# Substitutions in a minibinder against the putative toxin Doc

An arginine on a strand near the end of the target's chain stands out in a site made mostly of acidic and nonpolar side chains. The target is the putative toxin Doc from Sphingomonas, possibly just one domain of it, and the binder is a helical miniprotein of 75 residues. Structures and outcomes alike are computed predictions, unconfirmed by experiment.

Target sequence: MVAEPIWLSADDVREIHDDQIAVFGGLPGEKDFGLIESAVHAPVNLYLYQGESDVLRLGVHLCHALVRNHGFLDGNKRTAAVAMIEFVAINGYLLMVPDDDAEQPILGRWVEAITAGDLSEAQLYARLAGFMRAIAG

Starting binder: MKYESLEEIVEEFEEPSYDVYEKRKRYRGSGGDEEDKSVYIRAVRKFLKVLPPLWNRDPAVAEEFVDKLAELMNQ

Here is the predicted structure of the unmutated complex.
């Protein structure tokens, strides 16, 4: 029996966003908190109704929902990336994406690509899977 | 970060690792208590903030501390 994942709440994501704005700047606040609530339920629905139990697949789905819904005034992409990392971590995995020598981190560029429709969830999953590391089993 | 040596960074990393372990154990032992869940999530967030500086400075040592966390989590 596969244990149900531990889910981030909309309040957890808001805390992540607050941290991102405090550290990196941008406008605080939400366009619509309901868009954040809807986004955090996306991976829950994928688990419950599509039978998806792969923690990274669920994390990618969360990330994509957060950027697609665009519920914050600024920092949606940064917040989505961090939320995905936190989600897999609370569920027993570290996502250890290396930094390259670019001014924008590689993960940030991948999240930008999925936002633009230039990268699918399956493609993002495939890129990230090799950087997953189990810490609880 | 108030310390400049690798040893001082490693010392700061060990406390967040143990905190994650303790808070996860408490949350799981509570049968899903919402306050314990929030405390666990925040411990993980703190741990995730410490790891990148260590990884950038000495990846081999960072791997060792990730292995230690995994050992703790699987007791």
């Amino acid at each position: 029996m596969v244990a149900e994942p531990i889910w981030l709440s909309a309040d957890d994501v808001r805390e992540i966003h607050d941290d991102q704005i405090a550290v990196f700047g941008g406008l605080p606040g939400e366009k619509d908190f309901g868009l954040i609530e809807s986004a955090v339920h996306a991976p829950v629905n994928l688990y419950l109704y599509q039978g998806e139990s792969d923690v990274l697949r669920l994390g990618v789905h969360l990330c994509h929902a957060l950027v697609r819904n665009h519920g914050f005034l600024d920092g949606n992409k940064r917040t989505a990336a961090v939320a995905m990392i936190e989600f897999v971590a609370i569920n027993g995995y570290l996502l250890m994406v290396p930094d390259d020598d670019a001014e924008q981190p590689i993960l940030g560029r991948w999240v930008e690509a999925i936002t633009a429709g230039d990268l699918s969830e399956a493609q993002l999953y495939a890129r990230l899977a090799g950087f997953m590391r189990a810490i609880a089993g | 970060m108030k310390y400049e040596s690798l040893e001082e960074i490693v010392e700061e990393f060990e406390e967040p690792s143990y905190d994650v372990y303790e808070k996860r154990k408490r949350y799981r032992g509570s049968g899903g208590d919402e306050e314990d869940k929030s405390v666990y999530i925040r411990a993980v967030r703190k741990f995730l903030k410490v790891l990148p500086p260590l990884w950038n400075r000495d990846p081999a040592v960072a791997e060792e501390f990730v292995d230690k966390l995994a050992e703790l989590m699987n007791q």

At the start, the binder's second helix lies across the target's helices, meeting nonpolar Ile85, Ala89 and Ile90 and acidic Glu15, Asp19 and Glu86. The third helix follows the target from Arg133 to Gly137. Each step alters the running best, initially the starting binder. Residues belong to the binder unless marked as the target's.

## Step 1: Asn56Arg and Glu63Asp

Q: Asn56 in helix 2 has no steady partner, and Glu63 in helix 3 forms a salt bridge with target Arg133. What happens with arginine at 56 and aspartate at 63?

A: Predicted affinity increases, and both substitutions are carried forward. Arg56 lies against target Asp99 in a salt bridge, while Asp63 keeps the bridge to target Arg133 and adds a backbone hydrogen bond to it. Either the new charge pair or the shorter acid could account for the gain.

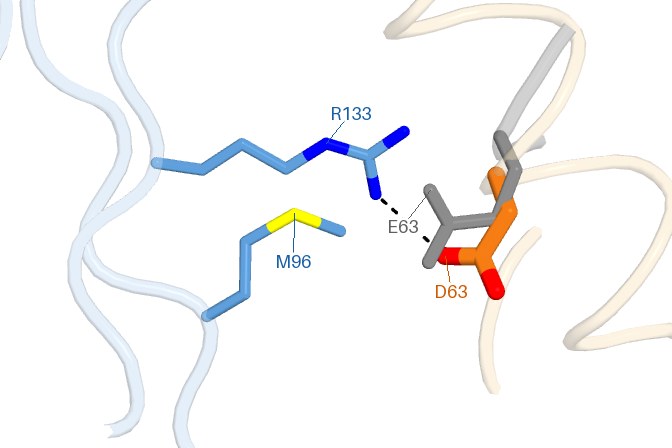
Glu63Asp beside target Met96 and Arg133, with the old side chain gray, the new one orange and target residues blue. These views use one predicted model apiece and draw its polar contacts as dashes; the discussion ignores those that don't recur across predictions.

## Step 2: Tyr40Glu and Val44Pro

Q: In helix 2, Tyr40 rests on target Ile90 and hydrogen-bonds to its backbone, while Val44 covers target Ala89 and Ile90. How do glutamate and proline fare in their places?

A: The variant scores far below the running best and is dropped. It cannot be placed reliably on the target, so its contacts are unknown. Proline probably disrupts the helix, and glutamate would bring a charge to a nonpolar patch, but their effects cannot be separated.

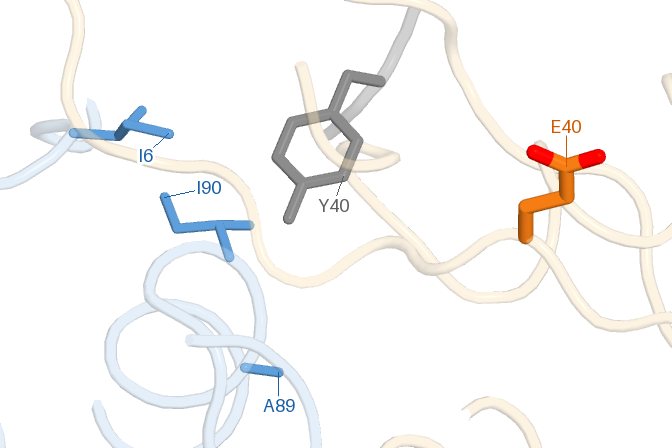
Tyr40Glu, laid onto the earlier design's pose, with target Ile6, Ala89 and Ile90.

## Step 3: Ala70Ser

Q: Ala70 in helix 3 sits against target Ile135. What does adding a hydroxyl do?

A: Predicted affinity is about the same, and alanine stays. Serine touches the same target residue, which suggests that either small side chain fits and the hydroxyl finds nothing useful to do.

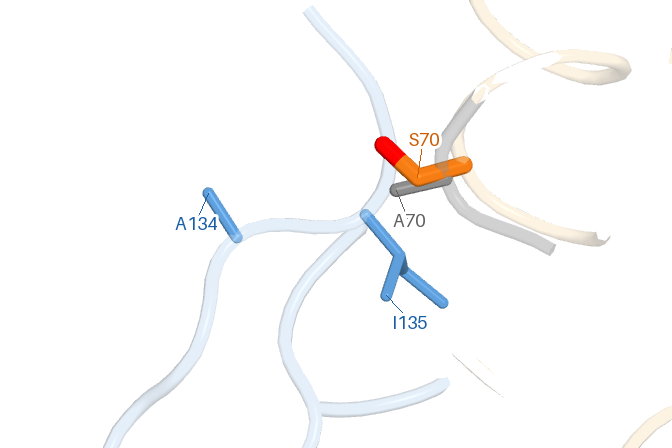
Ala70Ser with target Ala134 and Ile135.

## Step 4: Lys49Tyr and Leu51Phe

Q: Lys49 forms a salt bridge with target Asp19, and Leu51 only grazes target Leu94 and Met96. What if both of these helix 2 residues become aromatic?

A: The modelled interaction hardly changes, so neither substitution is kept. Tyr49 has no lasting contact, whereas Phe51 settles onto target Leu94 and Met96. Added nonpolar contact may offset the lost salt bridge, or neither may matter much.

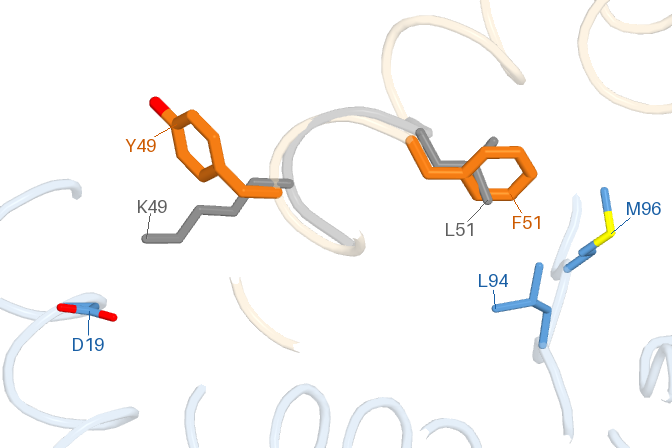
Leu51Phe and Lys49Tyr with target Asp19, Leu94 and Met96.

## Step 5: Lys37Phe

Q: Lys37 in helix 2 lies along target Ile6 and hydrogen-bonds to the backbone of target Trp7. How does phenylalanine compare?

A: The design is predicted to bind much more weakly, and lysine stays. Phe37 touches target Ile6 and Ile90, but its ring cannot make the hydrogen bond. Elsewhere, Ile41 loses target Leu8 and Val44 loses target Ala89, while Arg24 picks up target Ala136 and the backbone of target Ile90. The likely cost is the missing bond together with a shift in how helix 2 sits.

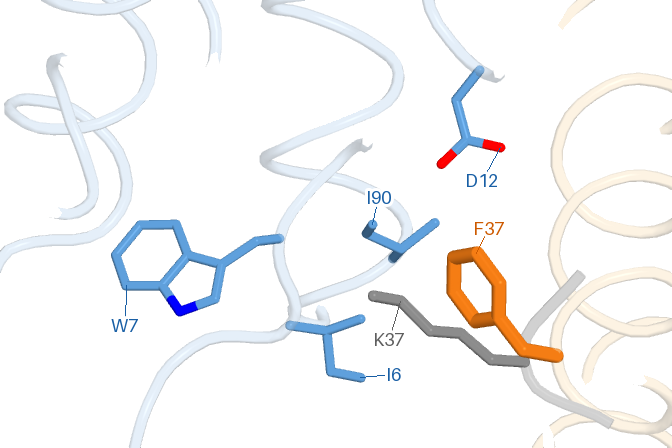
Lys37Phe with target Ile6, Trp7, Asp12 and Ile90.

## Step 6: Arg24Phe, Arg45His and Asn74His

Q: Arg24 in helix 1 skims target Ala136 and Gly137. Arg45 in helix 2 forms salt bridges with target Glu15 and Glu86, and Asn74 in helix 3 hydrogen-bonds to the backbone of target Ile135 and Gly137. What comes of phenylalanine at 24 and histidine at the other two?

A: Predicted affinity decreases, and the running best stands. Phe24 has no steady partner. His45 touches and hydrogen-bonds to target Glu86 without the salt bridges, and His74 rests on target Ala136 and Gly137 without the backbone bonds. These polar losses plausibly outweigh the firmer contact that Leu51 gains with target Leu94 and Met96, though no single substitution can be blamed.

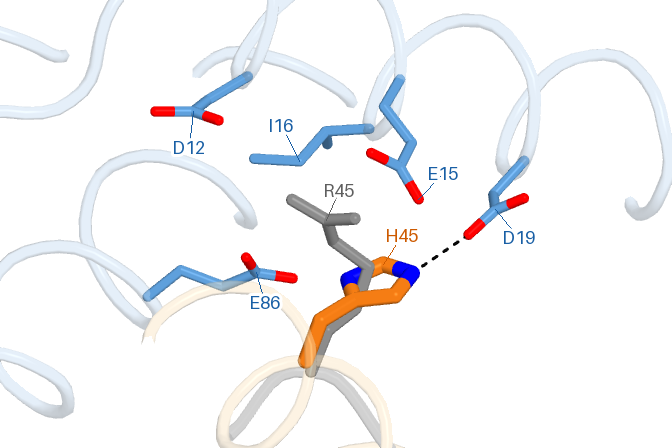
Arg45His with target Asp12, Glu15, Ile16, Asp19 and Glu86.

## Step 7: Trp55Tyr

Q: Trp55 in helix 2 leans on target Met96 and Val97. Does a smaller aromatic ring change anything?

A: The variant scores about level with the running best and is not adopted. Tyr55 retains only the contact with target Met96, so the extra reach of tryptophan seems to contribute little.

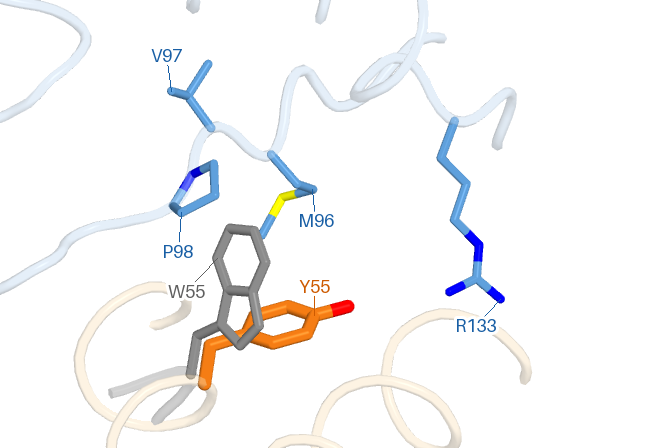
Trp55Tyr with target Met96, Val97, Pro98 and Arg133.

## Step 8: Arg24Phe, Ile41Val and Trp55Arg

Q: Arg24 brushes the end of the target chain, Ile41 in helix 2 contacts target Leu8, Asp12 and Ile90, and Trp55 covers target Met96 and Val97. What do phenylalanine, valine and arginine do at these positions?

A: The modelled interaction gets stronger, and all three enter the running best. Phe24 makes no steady contact, and Val41 keeps only target Ile90. Arg55 stays against target Met96 and hydrogen-bonds to the backbone of target Met96 and Val97, while Leu51 also gains contact with that methionine. The new bonds to the target's loop are the most plausible benefit, although Trp55Arg is not tested alone.

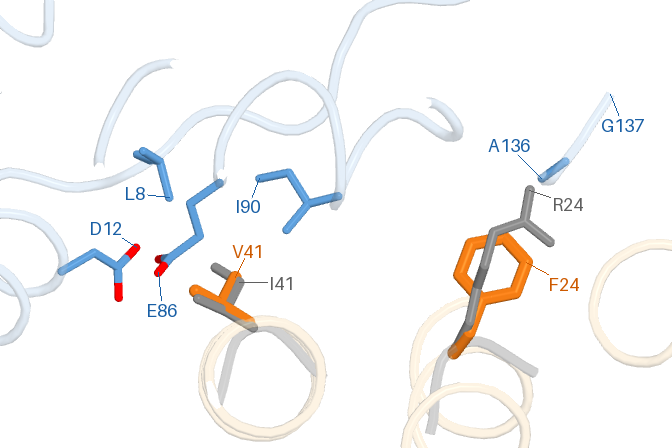
Ile41Val and Arg24Phe with target Leu8, Asp12, Glu86, Ile90, Ala136 and Gly137.

## Step 9: Ala70Ser

Q: Ala70 still meets target Ile135 in the new running best. How does serine behave in this setting?

A: There is no appreciable change in predicted affinity, and alanine is retained. Ser70 preserves the contact, apparently because it is close to alanine in size.

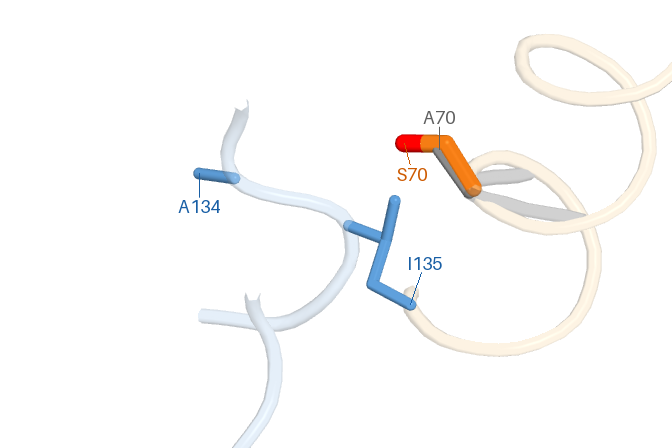
Ala70Ser beside target Ala134 and Ile135.

## Step 10: Pro52Met, Val66Ile and Leu69Gln

Q: Pro52 in helix 2 just reaches target Asp99. In helix 3, Val66 contacts target Leu94 and Arg133, and Leu69 contacts target Ile135. What follows when they become methionine, isoleucine and glutamine?

A: The design is predicted to bind about as tightly as before and is set aside. Met52 has no stable contact, Ile66 adds target Met96, and Gln69 scarcely reaches target Ile135. Leu51 trades target Met96 for target Leu94, which Phe47 loses. The nonpolar contacts appear to be redistributed without net gain.

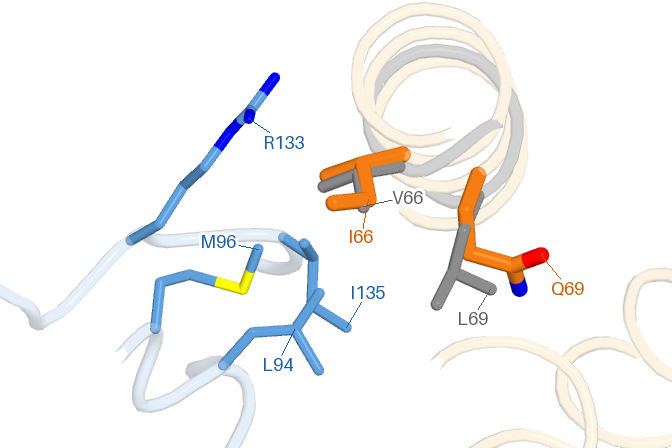
Val66Ile and Leu69Gln with target Leu94, Met96, Arg133 and Ile135.

## Step 11: Leu48Arg and Arg55Gln

Q: Leu48 in helix 2 nestles against target Ile85, Glu86 and Ala89, while Arg55 touches target Met96 and bonds to the backbone there and at target Val97. What is the effect of arginine at 48 and glutamine at 55?

A: The modelled interaction gets weaker, and the pair is discarded. Arg48 keeps leucine's neighbours and adds a salt bridge to target Glu86, while Gln55 holds only the backbone bond to target Met96. The new bridge may fail to repay the cost of placing a charge in a largely nonpolar spot, or the reduced contact with the loop may be responsible.

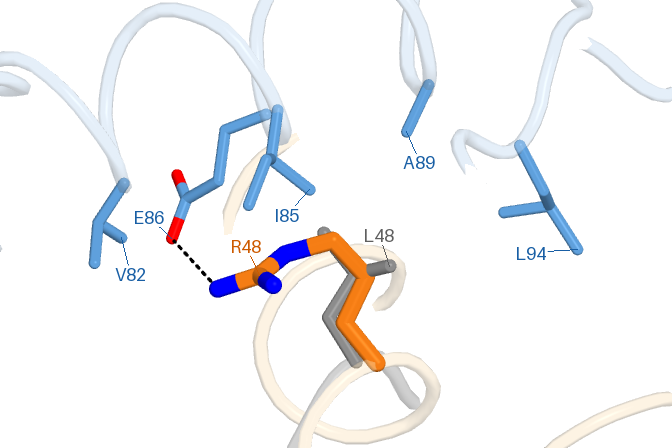
Leu48Arg with target Val82, Ile85, Glu86, Ala89 and Leu94.

## Step 12: Tyr27Ile, Arg55Met and Asp67Gly

Q: Tyr27 in helix 1 touches target Ile6, Arg55 bonds to the backbone of target Met96 and Val97, and Asp67 in helix 3 pairs with target Arg133. How does the design fare with isoleucine, methionine and glycine instead?

A: Predicted affinity decreases sharply, leaving the running best in place. Ile27 still meets target Ile6, and Met55 touches target Met96 without the hydrogen bonds. Gly67 gives up the salt bridge, and Leu51 loses target Met96. The missing polar contacts probably contribute, and glycine may also loosen helix 3.

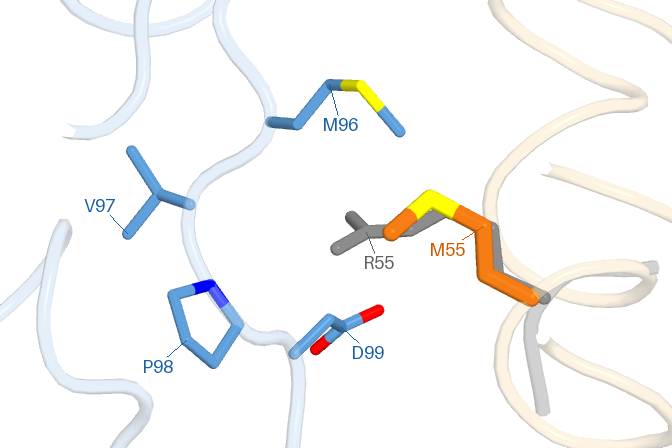
Arg55Met with target Met96, Val97, Pro98 and Asp99.

## Step 13: Phe65Gln

Q: Phe65 in helix 3 has no steady contact with the target. What happens when it becomes glutamine?

A: The variant scores above the running best and replaces it. Gln65 has no steady target contact either, while Leu51 eases off target Met96 and Leu69 off target Ile135. The contacts do not explain the gain.

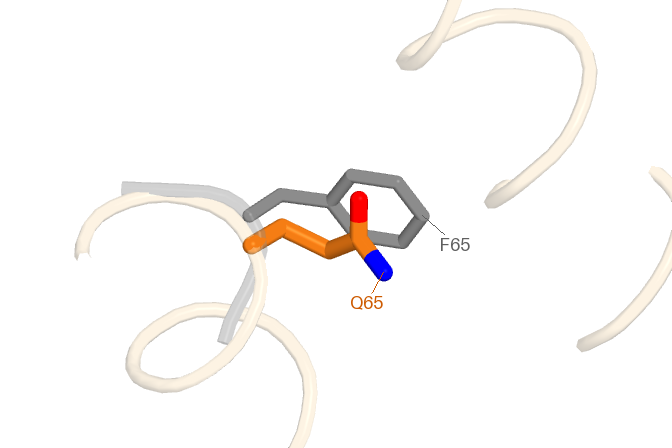
Phe65Gln, with no target residue near enough to be drawn.

## Step 14: Leu69Glu and Ala70Leu

Q: Leu69 now only grazes target Ile135, while Ala70 sits against it. What do an acid at 69 and a larger nonpolar residue at 70 bring?

A: The modelled interaction gets much weaker, and neither is kept. Glu69 has no steady partner, and Leu70 spreads over target Leu94, Arg133 and Ile135. Meanwhile, target Arg133 loses its backbone hydrogen bond with Asp63 and its contact with Val66, and Arg45 leaves target Ile16. Leucine may wedge helix 3 out of position, but the glutamate could also contribute.

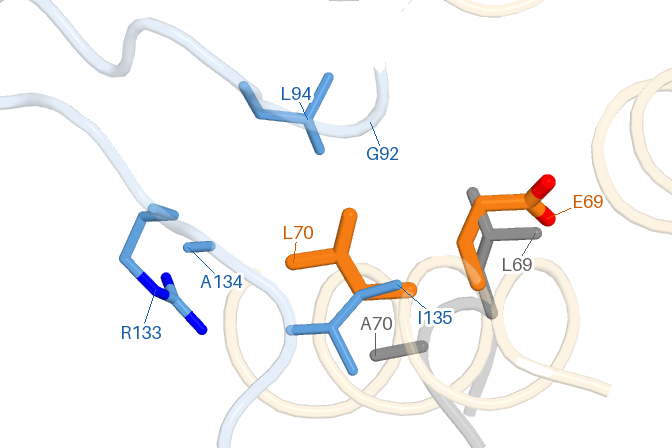
Ala70Leu and Leu69Glu with target Gly92, Leu94, Arg133, Ala134 and Ile135.

## Step 15: Met73Leu

Q: Met73, near the end of helix 3, lies on target Ala136. How does branched leucine compare?

A: Predicted affinity holds roughly steady, so methionine remains. Leu73 touches target Ile135 as well as Ala136, and this edge of the interface seems to accept either nonpolar shape.

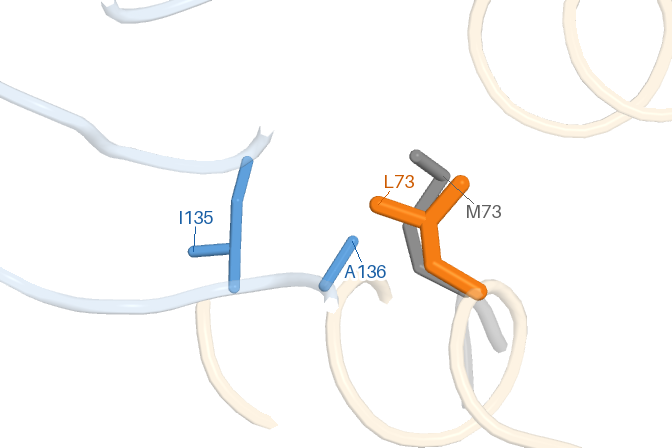
Met73Leu with target Ile135 and Ala136.

## Step 16: Ser38Lys and Ala70Ser

Q: Ser38 in helix 2 has no regular partner, and Ala70 contacts target Ile135. What results from lysine at 38 together with serine at 70?

A: The variant scores close to the running best and is not carried forward. Ser70 keeps alanine's contact. Lys38 finds no steady partner, which probably explains why its charge brings no evident benefit despite the target's acids.

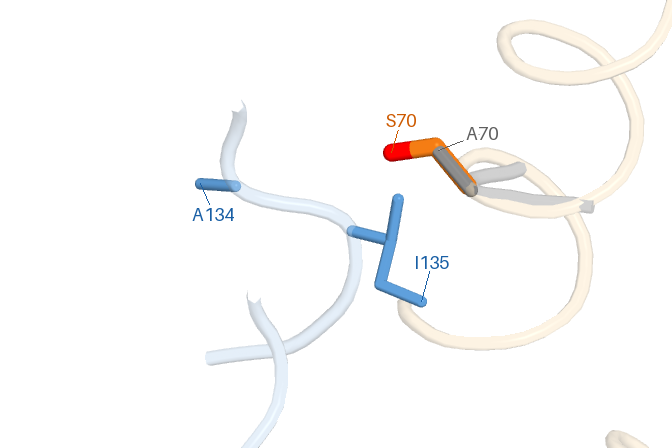
Ala70Ser next to target Ala134 and Ile135.

## Step 17: Lys37Arg

Q: Lys37 contacts target Ile6 and the backbone of target Trp7. What does arginine do here?

A: The modelled interaction is about as strong as before, and lysine stays. Arg37 preserves both contacts and adds a salt bridge to target Asp12, while Tyr40 gains target Ile6 and Val41 gains target Asp12. Set beside Lys37Phe, this suggests that a long hydrogen-bond donor matters here and that the added bridge is worth little.

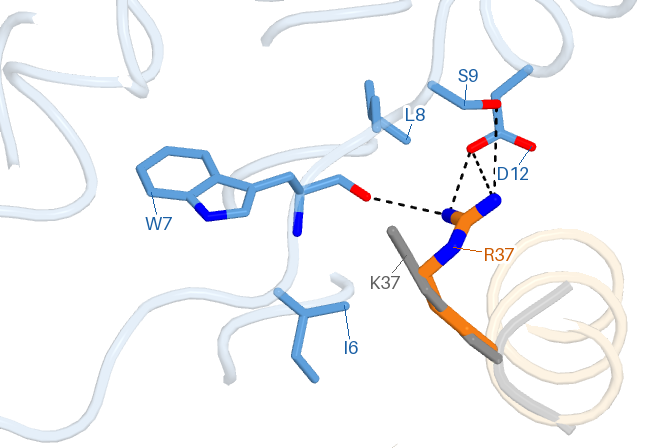
Lys37Arg with target Ile6, Trp7, Leu8, Ser9 and Asp12.

## Step 18: Arg56Ile

Q: Arg56 forms a salt bridge with target Asp99. What happens with isoleucine in its place?

A: The design is predicted to bind more weakly, so arginine is retained. Ile56 hardly reaches target Asp99, although Leu69 regains target Ile135. Because this substitution comes alone, it supports the inference that the charge pair helps.

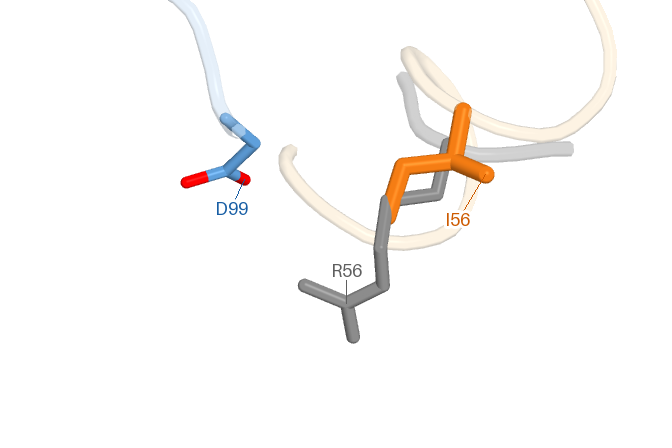
Arg56Ile with target Asp99.

## The final design

The overall best is the design from step 13: MKYESLEEIVEEFEEPSYDVYEKFKRYRGSGGDEEDKSVYVRAVRKFLKVLPPLRRRDPAVADEQVDKLAELMNQ

It carries Asn56Arg and Glu63Asp from step 1, Arg24Phe, Ile41Val and Trp55Arg from step 8, and Phe65Gln. It is predicted to bind far more tightly than the start, and its interface is modelled with confidence.

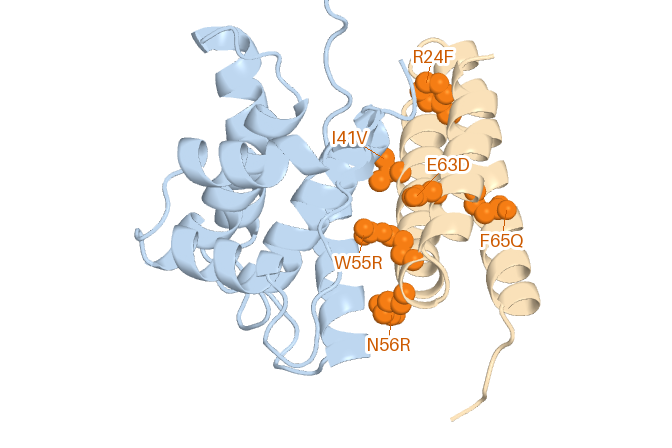
The final complex, with the target pale blue, the binder pale orange and side chains that differ from the start as orange spheres.

## What this target wants from a binder

The predictions favor a second helix with a nonpolar centre. Tyr40, Val41, Val44, Phe47 and Leu48 cover target Ile85, Ala89, Ile90 and Leu94, and the tyrosine adds a hydrogen bond to the backbone. Around that centre they favor long basic side chains: lysine or arginine at 37 for the backbone of target Trp7, and arginine at 56 for target Asp99. Arg45 against target Glu15 and Glu86, and Arg55 against the backbone of target Met96 and Val97, also look useful, though their support comes from combined substitutions. Arg42 pairs with target Glu15 but is untested, and the bridge from Lys49 to target Asp19 may be dispensable.

On helix 3, the favored design offers Asp63 and Asp67 to target Arg133, with Val66 alongside. A small residue, alanine or serine, suits position 70 against target Ile135. Methionine or leucine serves at 73, and Asn74 hydrogen-bonds to the backbone at the target's end.

The predictions disfavor phenylalanine at 37 and isoleucine at 56. They also disfavor combinations that put proline or charge into the nonpolar centre, strip away polar contacts at 45, 55, 67 or 74, or pair bulk at 70 with an acid at 69. Extra contacts often leave predicted affinity unchanged, so a substitution is best judged by what it displaces as well as by what it adds.